The target is a bacterial HEPN domain-containing protein.

Target sequence: MNEKIEIVKAWIIKADHDLGTAKITYLHIPEYRDTIAFHCQQAVEKYLKAYLYHLEIVFNKSHDLIYLLDLISQQDLFSKEWYDKASSIQNYSVQLRYPNIVIELSDLEIQNSLKIAKEFRDLIIKKLNYNVEFNPIIN

Starting minibinder sequence: MKEEILDGLADAWHFSRAAAARIIELLEEYEREHGPSPEVDEARRSVHRAKSKIQREINATLDKVEAL

Co-folded model of the target and the binder:
Amino acid sequence: MNEKIEIVKAWIIKADHDLGTAKITYLHIPEYRDTIAFHCQQAVEKYLKAYLYHLEIVFNKSHDLIYLLDLISQQDLFSKEWYDKASSIQNYSVQLRYPNIVIELSDLEIQNSLKIAKEFRDLIIKKLNYNVEFNPIIN
Amino acid sequence: MKEEILDGLADAWHFSRAAAARIIELLEEYEREHGPSPEVDEARRSVHRAKSKIQREINATLDKVEAL
């Protein structure tokens, strides 16, 4: 139990590093839109993996948020609105690898990505607190 | 030839997003007219799943083309 909690906390810490990077980059260099969006996606991925580890569900290495939600939903069904949110921020890493795949990102879309990543954080931390004496260190 | 394949995969990527967005829009319209239902909720999840599968195959094909 304590070992599981420590691993879950480690996933949350790494996710918070990505979200923090996105927030700081937005504050100081908002023009780096694809980078900000990438870190939002990375944060959500890690929050979902933290919850998967808590649920003791085995998952493959994947950047596919919908795959992670489907695994979680086998035990804890996530509503369609969370699928909408995950899908809206998914796959920004493709643009970083393949510049001819252009995903135009407005400032409003980046603000929405930051909001979505925070909403996933709040949801996952609430779910984890329900189950264990887990207290996030970061805020 | 390689550039044509990469351009086509980029198009396919954008088409997959547009198709999913259009289907979701129609499901939202249906829900507004008829109210929520578990079947519509699952259809919405299924659309996102289908989009993700297509994009995974595009990424796999990109990796193979890049290796050539």

Nothing here rests on measurement: every structure and every effect on binding is predicted.

## Variant 1: A10V

After A10V, in the binder's first helix, predicted binding is essentially unchanged. Alanine rests against the target's loop residue I101, and valine does the same. The extra methyl groups find no new partner, and the starting design remains the parent.

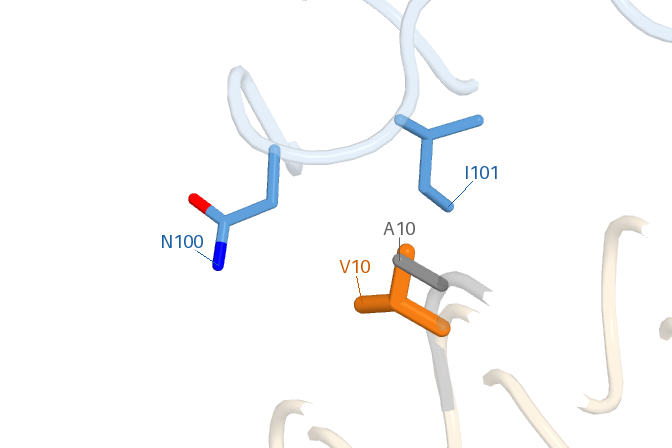
A10V beside target N100 and I101, with the old side chain in gray, the new one in orange and target residues in blue. Here and below, any dashes link polar atoms that lie close in one sampled model; the discussion ignores those that don't recur across predictions.

## Variant 2: N59E

With N59E in the binder's second helix, the complex is predicted to be far more stable. Asparagine only grazes target V94, whereas the longer glutamate lies against target Y98. Elsewhere, binder R17 and K51 pick up target N91 and binder R56 settles against target D64, while binder D63 loses its salt bridge to target R97. The gain may reflect better seating of the whole interface, since no single contact explains its size. This variant becomes the parent.

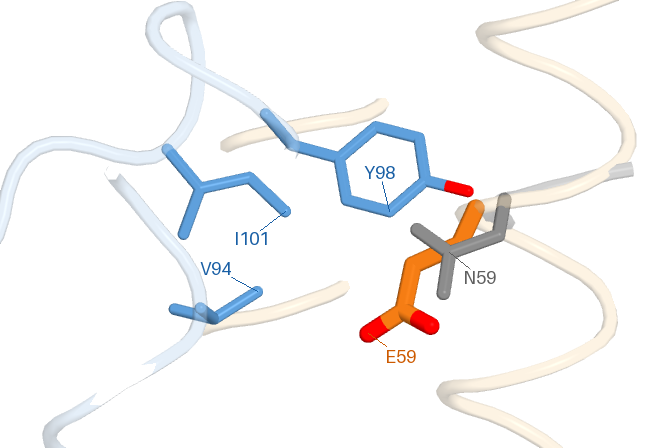
N59E with target V94, Y98 and I101.

## Variant 3: R45W

The R45W variant, altered in helix 2, is modelled as a far worse binder than the parent. Arginine lies along target L77, K80 and Y83, but tryptophan cannot be placed with any confidence. A rigid ring system may be unable to follow the path of a flexible chain. R45 stays.

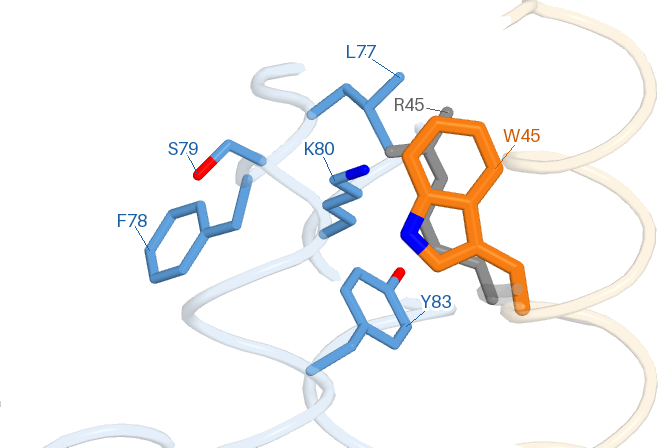
R45W with target L77, F78, S79, K80 and Y83.

## Variant 4: R44I

When R44I is introduced into helix 2, predicted binding improves. Isoleucine keeps arginine's contact with target K80 but gives up the salt bridge to target D84, and binder H48 loses hold of target S87. Plausibly, a nonpolar side chain suits the hydrocarbon stem of K80 better than another positive charge does. The parent now carries N59E and R44I.

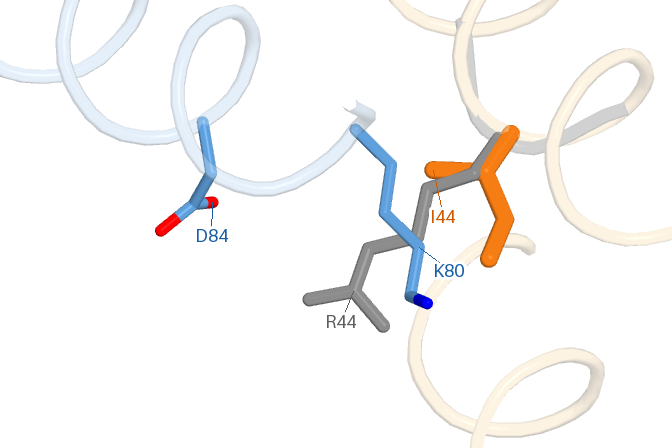
R44I with target K80 and D84.

## Variant 5: W13Y

Computed binding after W13Y, in helix 1, remains comparable. Tryptophan covers target N91, V94, I101 and I103, while tyrosine retains V94 and I101. The binder's L6 backbone gains a hydrogen bond to target N100, and binder Q55 replaces K51 in bonding to target N91. A smaller aromatic ring seems sufficient, but the parent keeps W13.

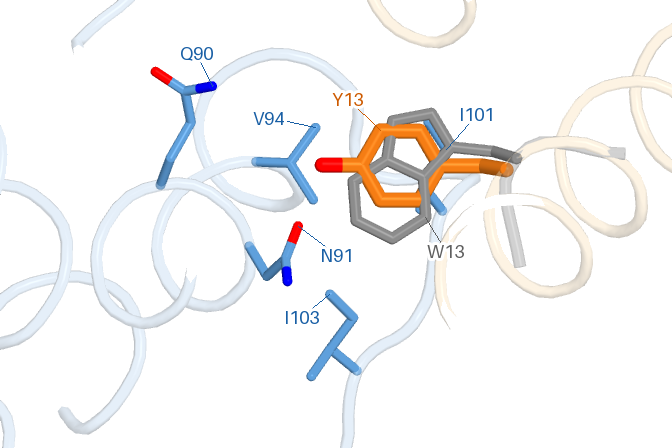
W13Y with target Q90, N91, V94, I101 and I103.

## Variant 6: L6V

The helix 1 change L6V is predicted to be neutral for affinity. Leucine only brushes target N100, and valine sits against it more fully. A small nonpolar contact with a polar loop residue probably adds little, and the change is not kept.

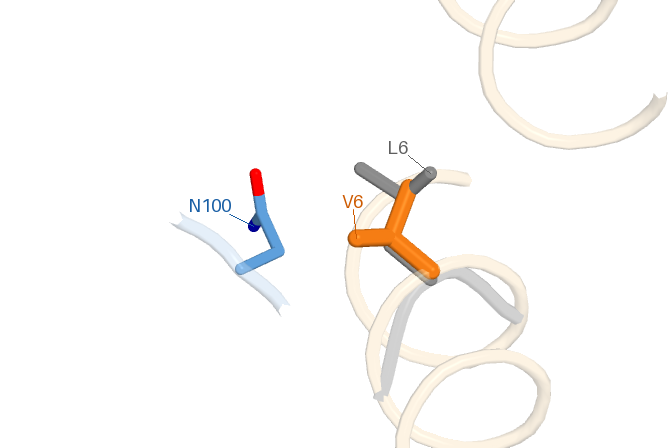
L6V with target N100.

## Variant 7: E59W

After E59W, in helix 2, predicted binding is reduced. Tryptophan keeps the contact with target Y98, adds target N91, V94 and I101, and hydrogen-bonds to N91. Binder H48 also regains target S87. However, binder W13 loses target V94, and binder R17 and K51 lose their links to N91. The large ring appears to compete with its neighbours, so its own added contacts are a poor guide. E59 stays.

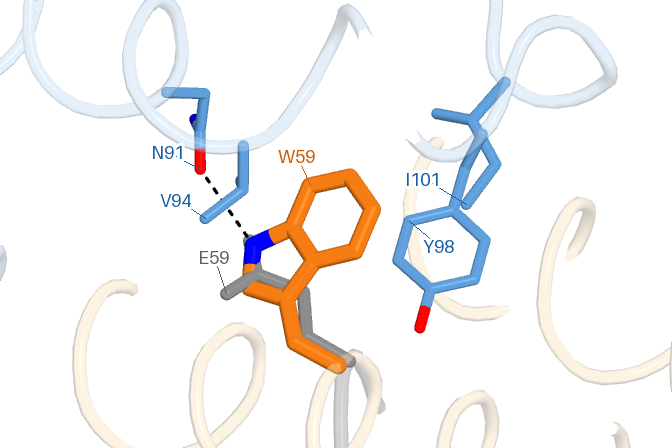
E59W with target N91, V94, Y98 and I101.

## Variant 8: D63S

With D63S, near the end of helix 2, the complex is expected to be about as stable as before. Aspartate leans on target Y98 and hydrogen-bonds to it. Serine hardly reaches that ring, and binder L62 loses contact with it too. These outlying contacts seem to contribute little. The parent is unchanged.

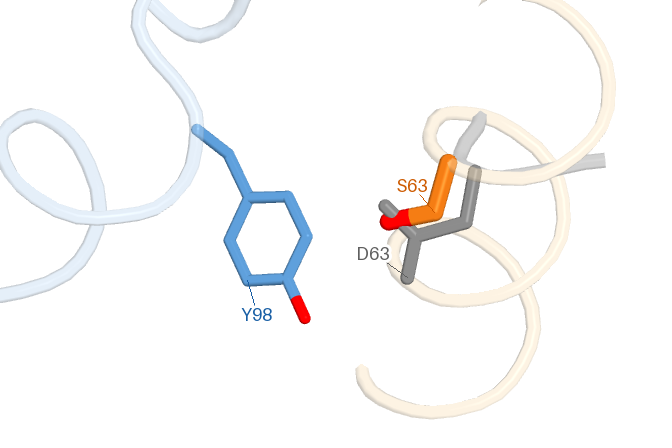
D63S with target Y98.

## Variant 9: H48S

The H48S variant, altered in helix 2, is predicted to bind less well than the parent. Histidine fits against target Y83 and D84, whereas serine only skims target I66 and Y83. The short side chain probably leaves a gap between the proteins, and H48 is retained.

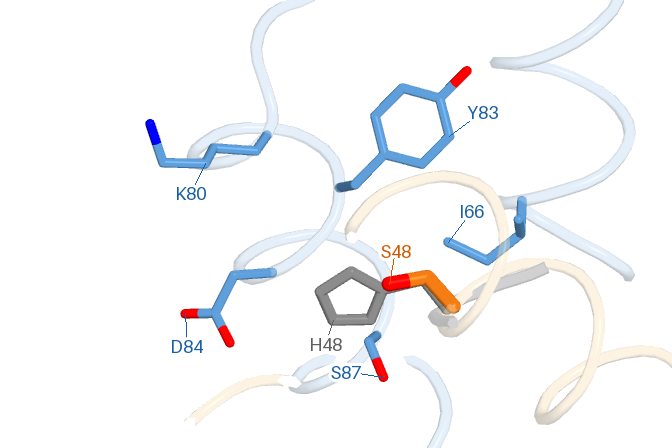
H48S with target I66, K80, Y83, D84 and S87.

## Variant 10: H48I

When H48I is introduced instead, modelled binding is left essentially unchanged. Isoleucine preserves the contacts with target Y83 and D84 and adds target I66. Set beside serine, this suggests that filling the space matters more than polarity in this parent. Histidine stays.

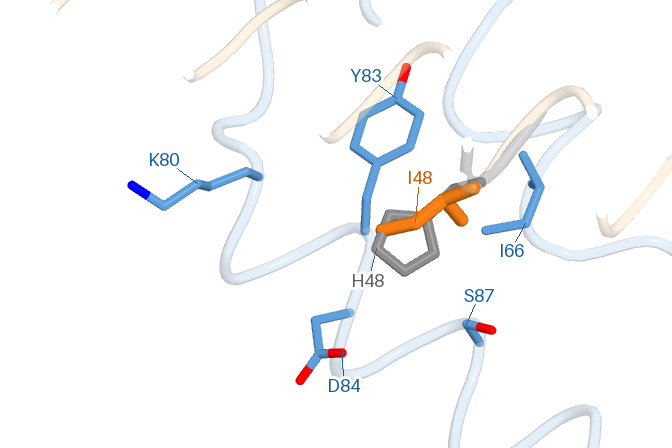
H48I with target I66, K80, Y83, D84 and S87.

## Variant 11: E28Y

Predicted binding after E28Y, in helix 1, improves. Glutamate has no lasting contact with the target, but tyrosine lies against target K80 and D84 and hydrogen-bonds to D84. Binder H48 also recovers its packing and hydrogen bond with target S87. Tyrosine plausibly suits this site by offering a flat face to the lysine and a hydroxyl to the aspartate. E28Y joins N59E and R44I in the parent.

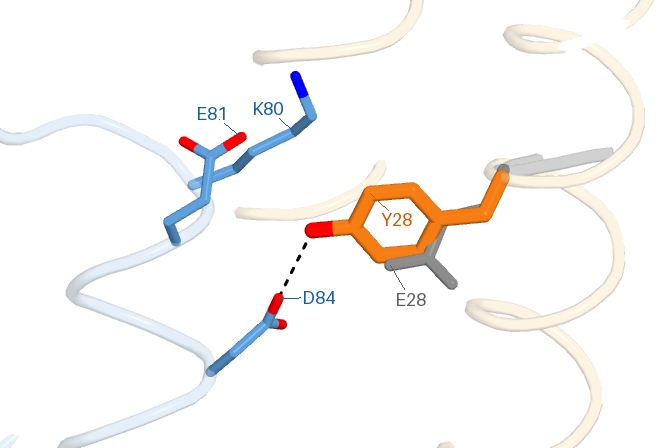
E28Y with target K80, E81 and D84.

## Variant 12: R56K

The helix 2 change R56K is computed to be neutral for affinity. Lysine stays against target D64 but lacks arginine's salt bridge to it. Meanwhile, binder H14 meets target I101 and binder S52 hydrogen-bonds to target Q90. Either the bridge is worth little or these gains offset its loss. R56 remains.

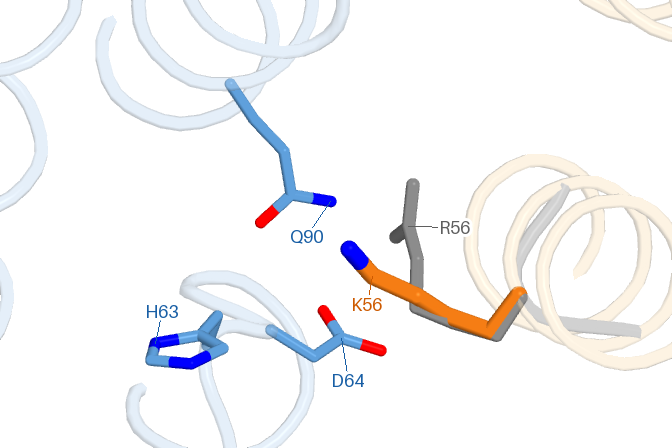
R56K with target H63, D64 and Q90.

## Variant 13: R49K

After R49K, in helix 2, predicted binding is about the same. Like arginine, lysine lies against target D70 and forms a salt bridge with it. It also reaches target I66, while binder H48 loses target S87. Either positive side chain appears to serve, and the parent keeps R49.

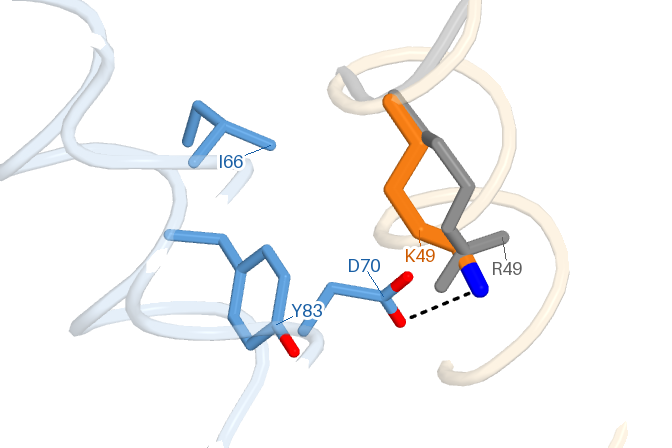
R49K with target I66, D70 and Y83.

## Variant 14: Y28R

With Y28R in helix 1, the complex is expected to be less stable. Arginine replaces tyrosine's hydrogen bond to target D84 with a salt bridge and still touches target K80, but it brings a positive charge close to that lysine. Binder H48 also loses its hydrogen bond to target S87. Repulsion may outweigh the new attraction, and Y28 stays.

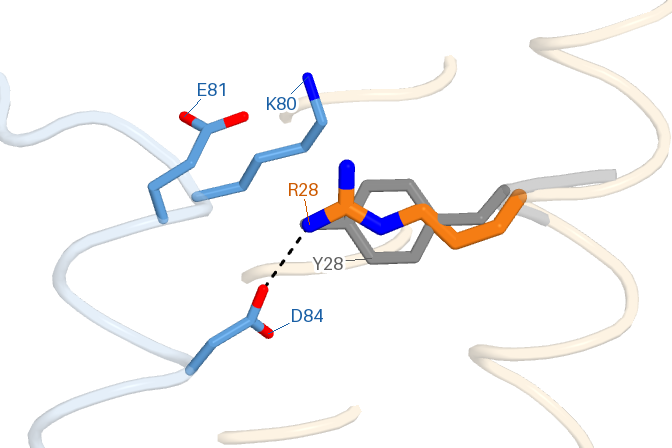
Y28R with target K80, E81 and D84.

## Variant 15: W13V

The W13V variant, altered in helix 1, is modelled as a worse binder than the parent. Tryptophan's broad contact with target N91, V94, I101 and I103 shrinks to a glancing touch on I101. Other contacts shift: binder H14 reaches target I103, for example, while binder E59 leaves target Y98. Since tyrosine is tolerated here, valine is probably too small to span this surface. W13 is retained.

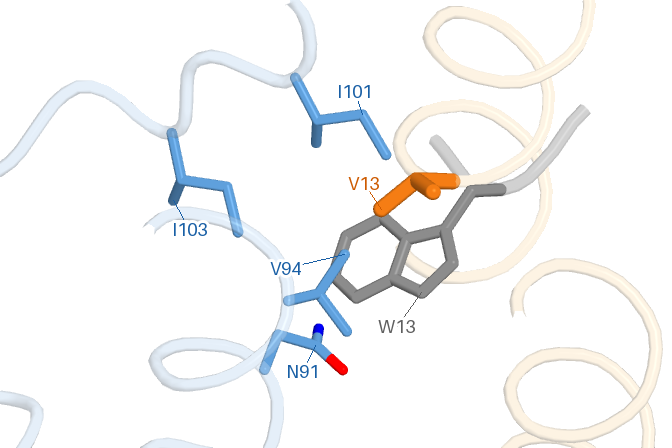
W13V with target N91, V94, I101 and I103.

## Variant 16: Y28I

When Y28I is introduced into helix 1, predicted binding weakens. Isoleucine gives up tyrosine's hold on target K80 and D84 and finds no steady partner. Binder R45 also loses K80, and binder H48 loses its hydrogen bonds to target D84 and S87. Nonpolar character alone seems no substitute for tyrosine's reach and hydroxyl, so the parent stands.

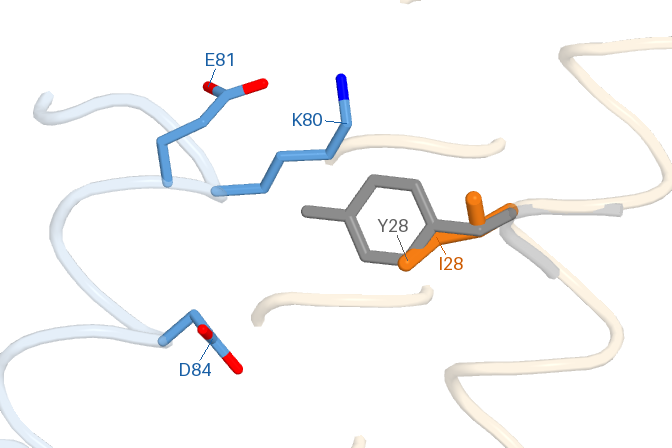
Y28I with target K80, E81 and D84.

## Variant 17: R45Q

Computed binding after R45Q, in helix 2, deteriorates. Glutamine keeps target K80 and Y83 but loses target L77. New hydrogen bonds, from glutamine to the target's F78 backbone and from binder S52 to target Q90, apparently do not compensate. Together with R45W, this suggests a need for arginine's length and flexibility, and perhaps its charge. R45 stays.

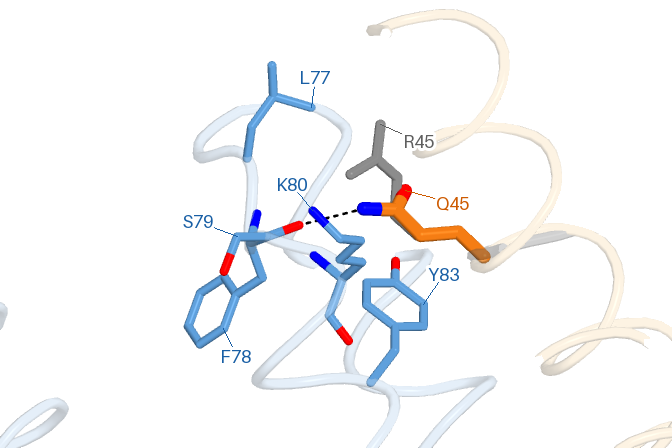
R45Q with target L77, F78, S79, K80 and Y83.

## Variant 18: H48R

The helix 2 change H48R is predicted to reduce affinity greatly. In this parent, histidine nestles among target I66, Y83, D84 and S87, hydrogen-bonding to D84 and S87. Arginine forms a salt bridge with D84 but loses I66, Y83 and the bond to S87. Nearby, binder I44 loses target K80 and binder R45 loses target L77, although hydrogen bonds appear farther away. The long, charged chain probably fits poorly in a space that accepts histidine or isoleucine. H48 remains.

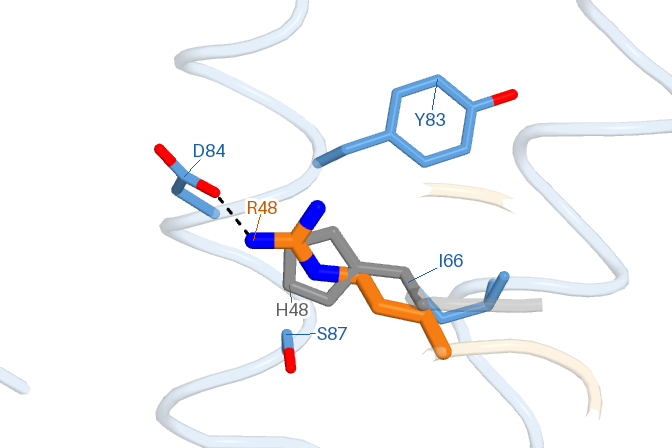
H48R with target I66, Y83, D84 and S87.

## Variant 19: R56H

After R56H, in helix 2, predicted binding is essentially unchanged. Histidine touches target D64 without arginine's salt bridge, and binder S52 gains a hydrogen bond to target Q90. As with lysine at this position, the bridge looks dispensable. The parent is kept.

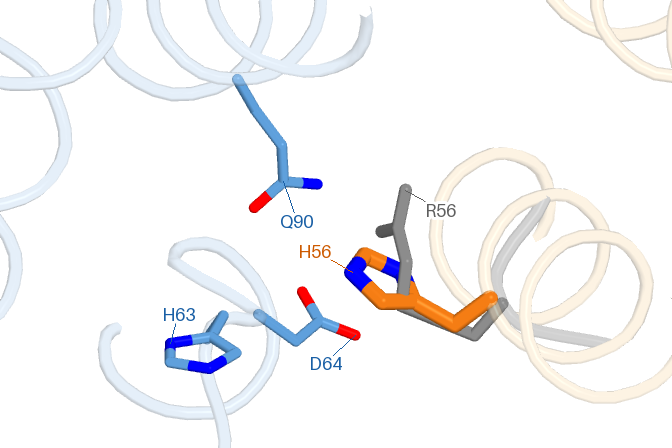
R56H with target H63, D64 and Q90.

## What the target wants from a binder

The best design in the series carries N59E, R44I and E28Y. It is predicted to bind far better than the starting design, and its interface is modelled with confidence.

Final sequence: MKEEILDGLADAWHFSRAAAARIIELLYEYEREHGPSPEVDEAIRSVHRAKSKIQREIEATLDKVEAL

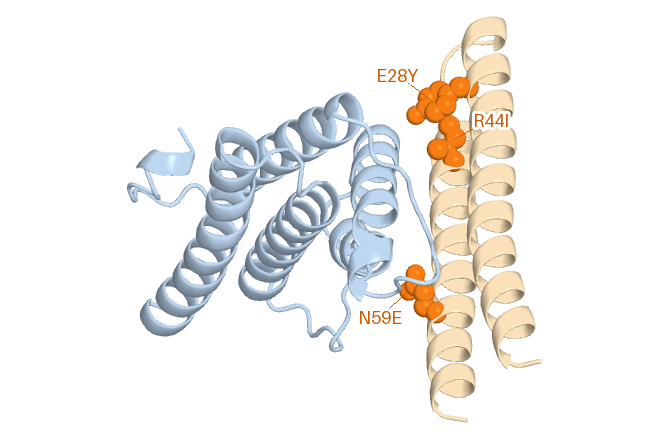
The final complex, with the target in pale blue, the binder in pale orange and the side chains that differ from the start as orange spheres.

Around the target helix bearing K80, Y83, D84 and S87, the predictions favor tyrosine at binder position 28, isoleucine over arginine at 44, a long, flexible arginine at 45, and a medium-sized residue such as histidine or isoleucine at 48. Across target N91, V94 and the loop from Y98 to I103, they favor an aromatic ring at binder position 13 and glutamate at 59.

The predictions are more permissive at binder positions 6, 10, 56 and 63, where the changes tried make little difference, and at 49, where either arginine or lysine pairs with target D70.

They disfavor small side chains at binder positions 13 and 48, isoleucine at 28, glutamine at 45, and tryptophan at 45 or 59. They also argue against pursuing target D84 with a positive charge. Arginine at binder position 28, 44 or 48 forms that salt bridge, yet in each case an uncharged side chain that fits the surrounding surface gives better predicted binding.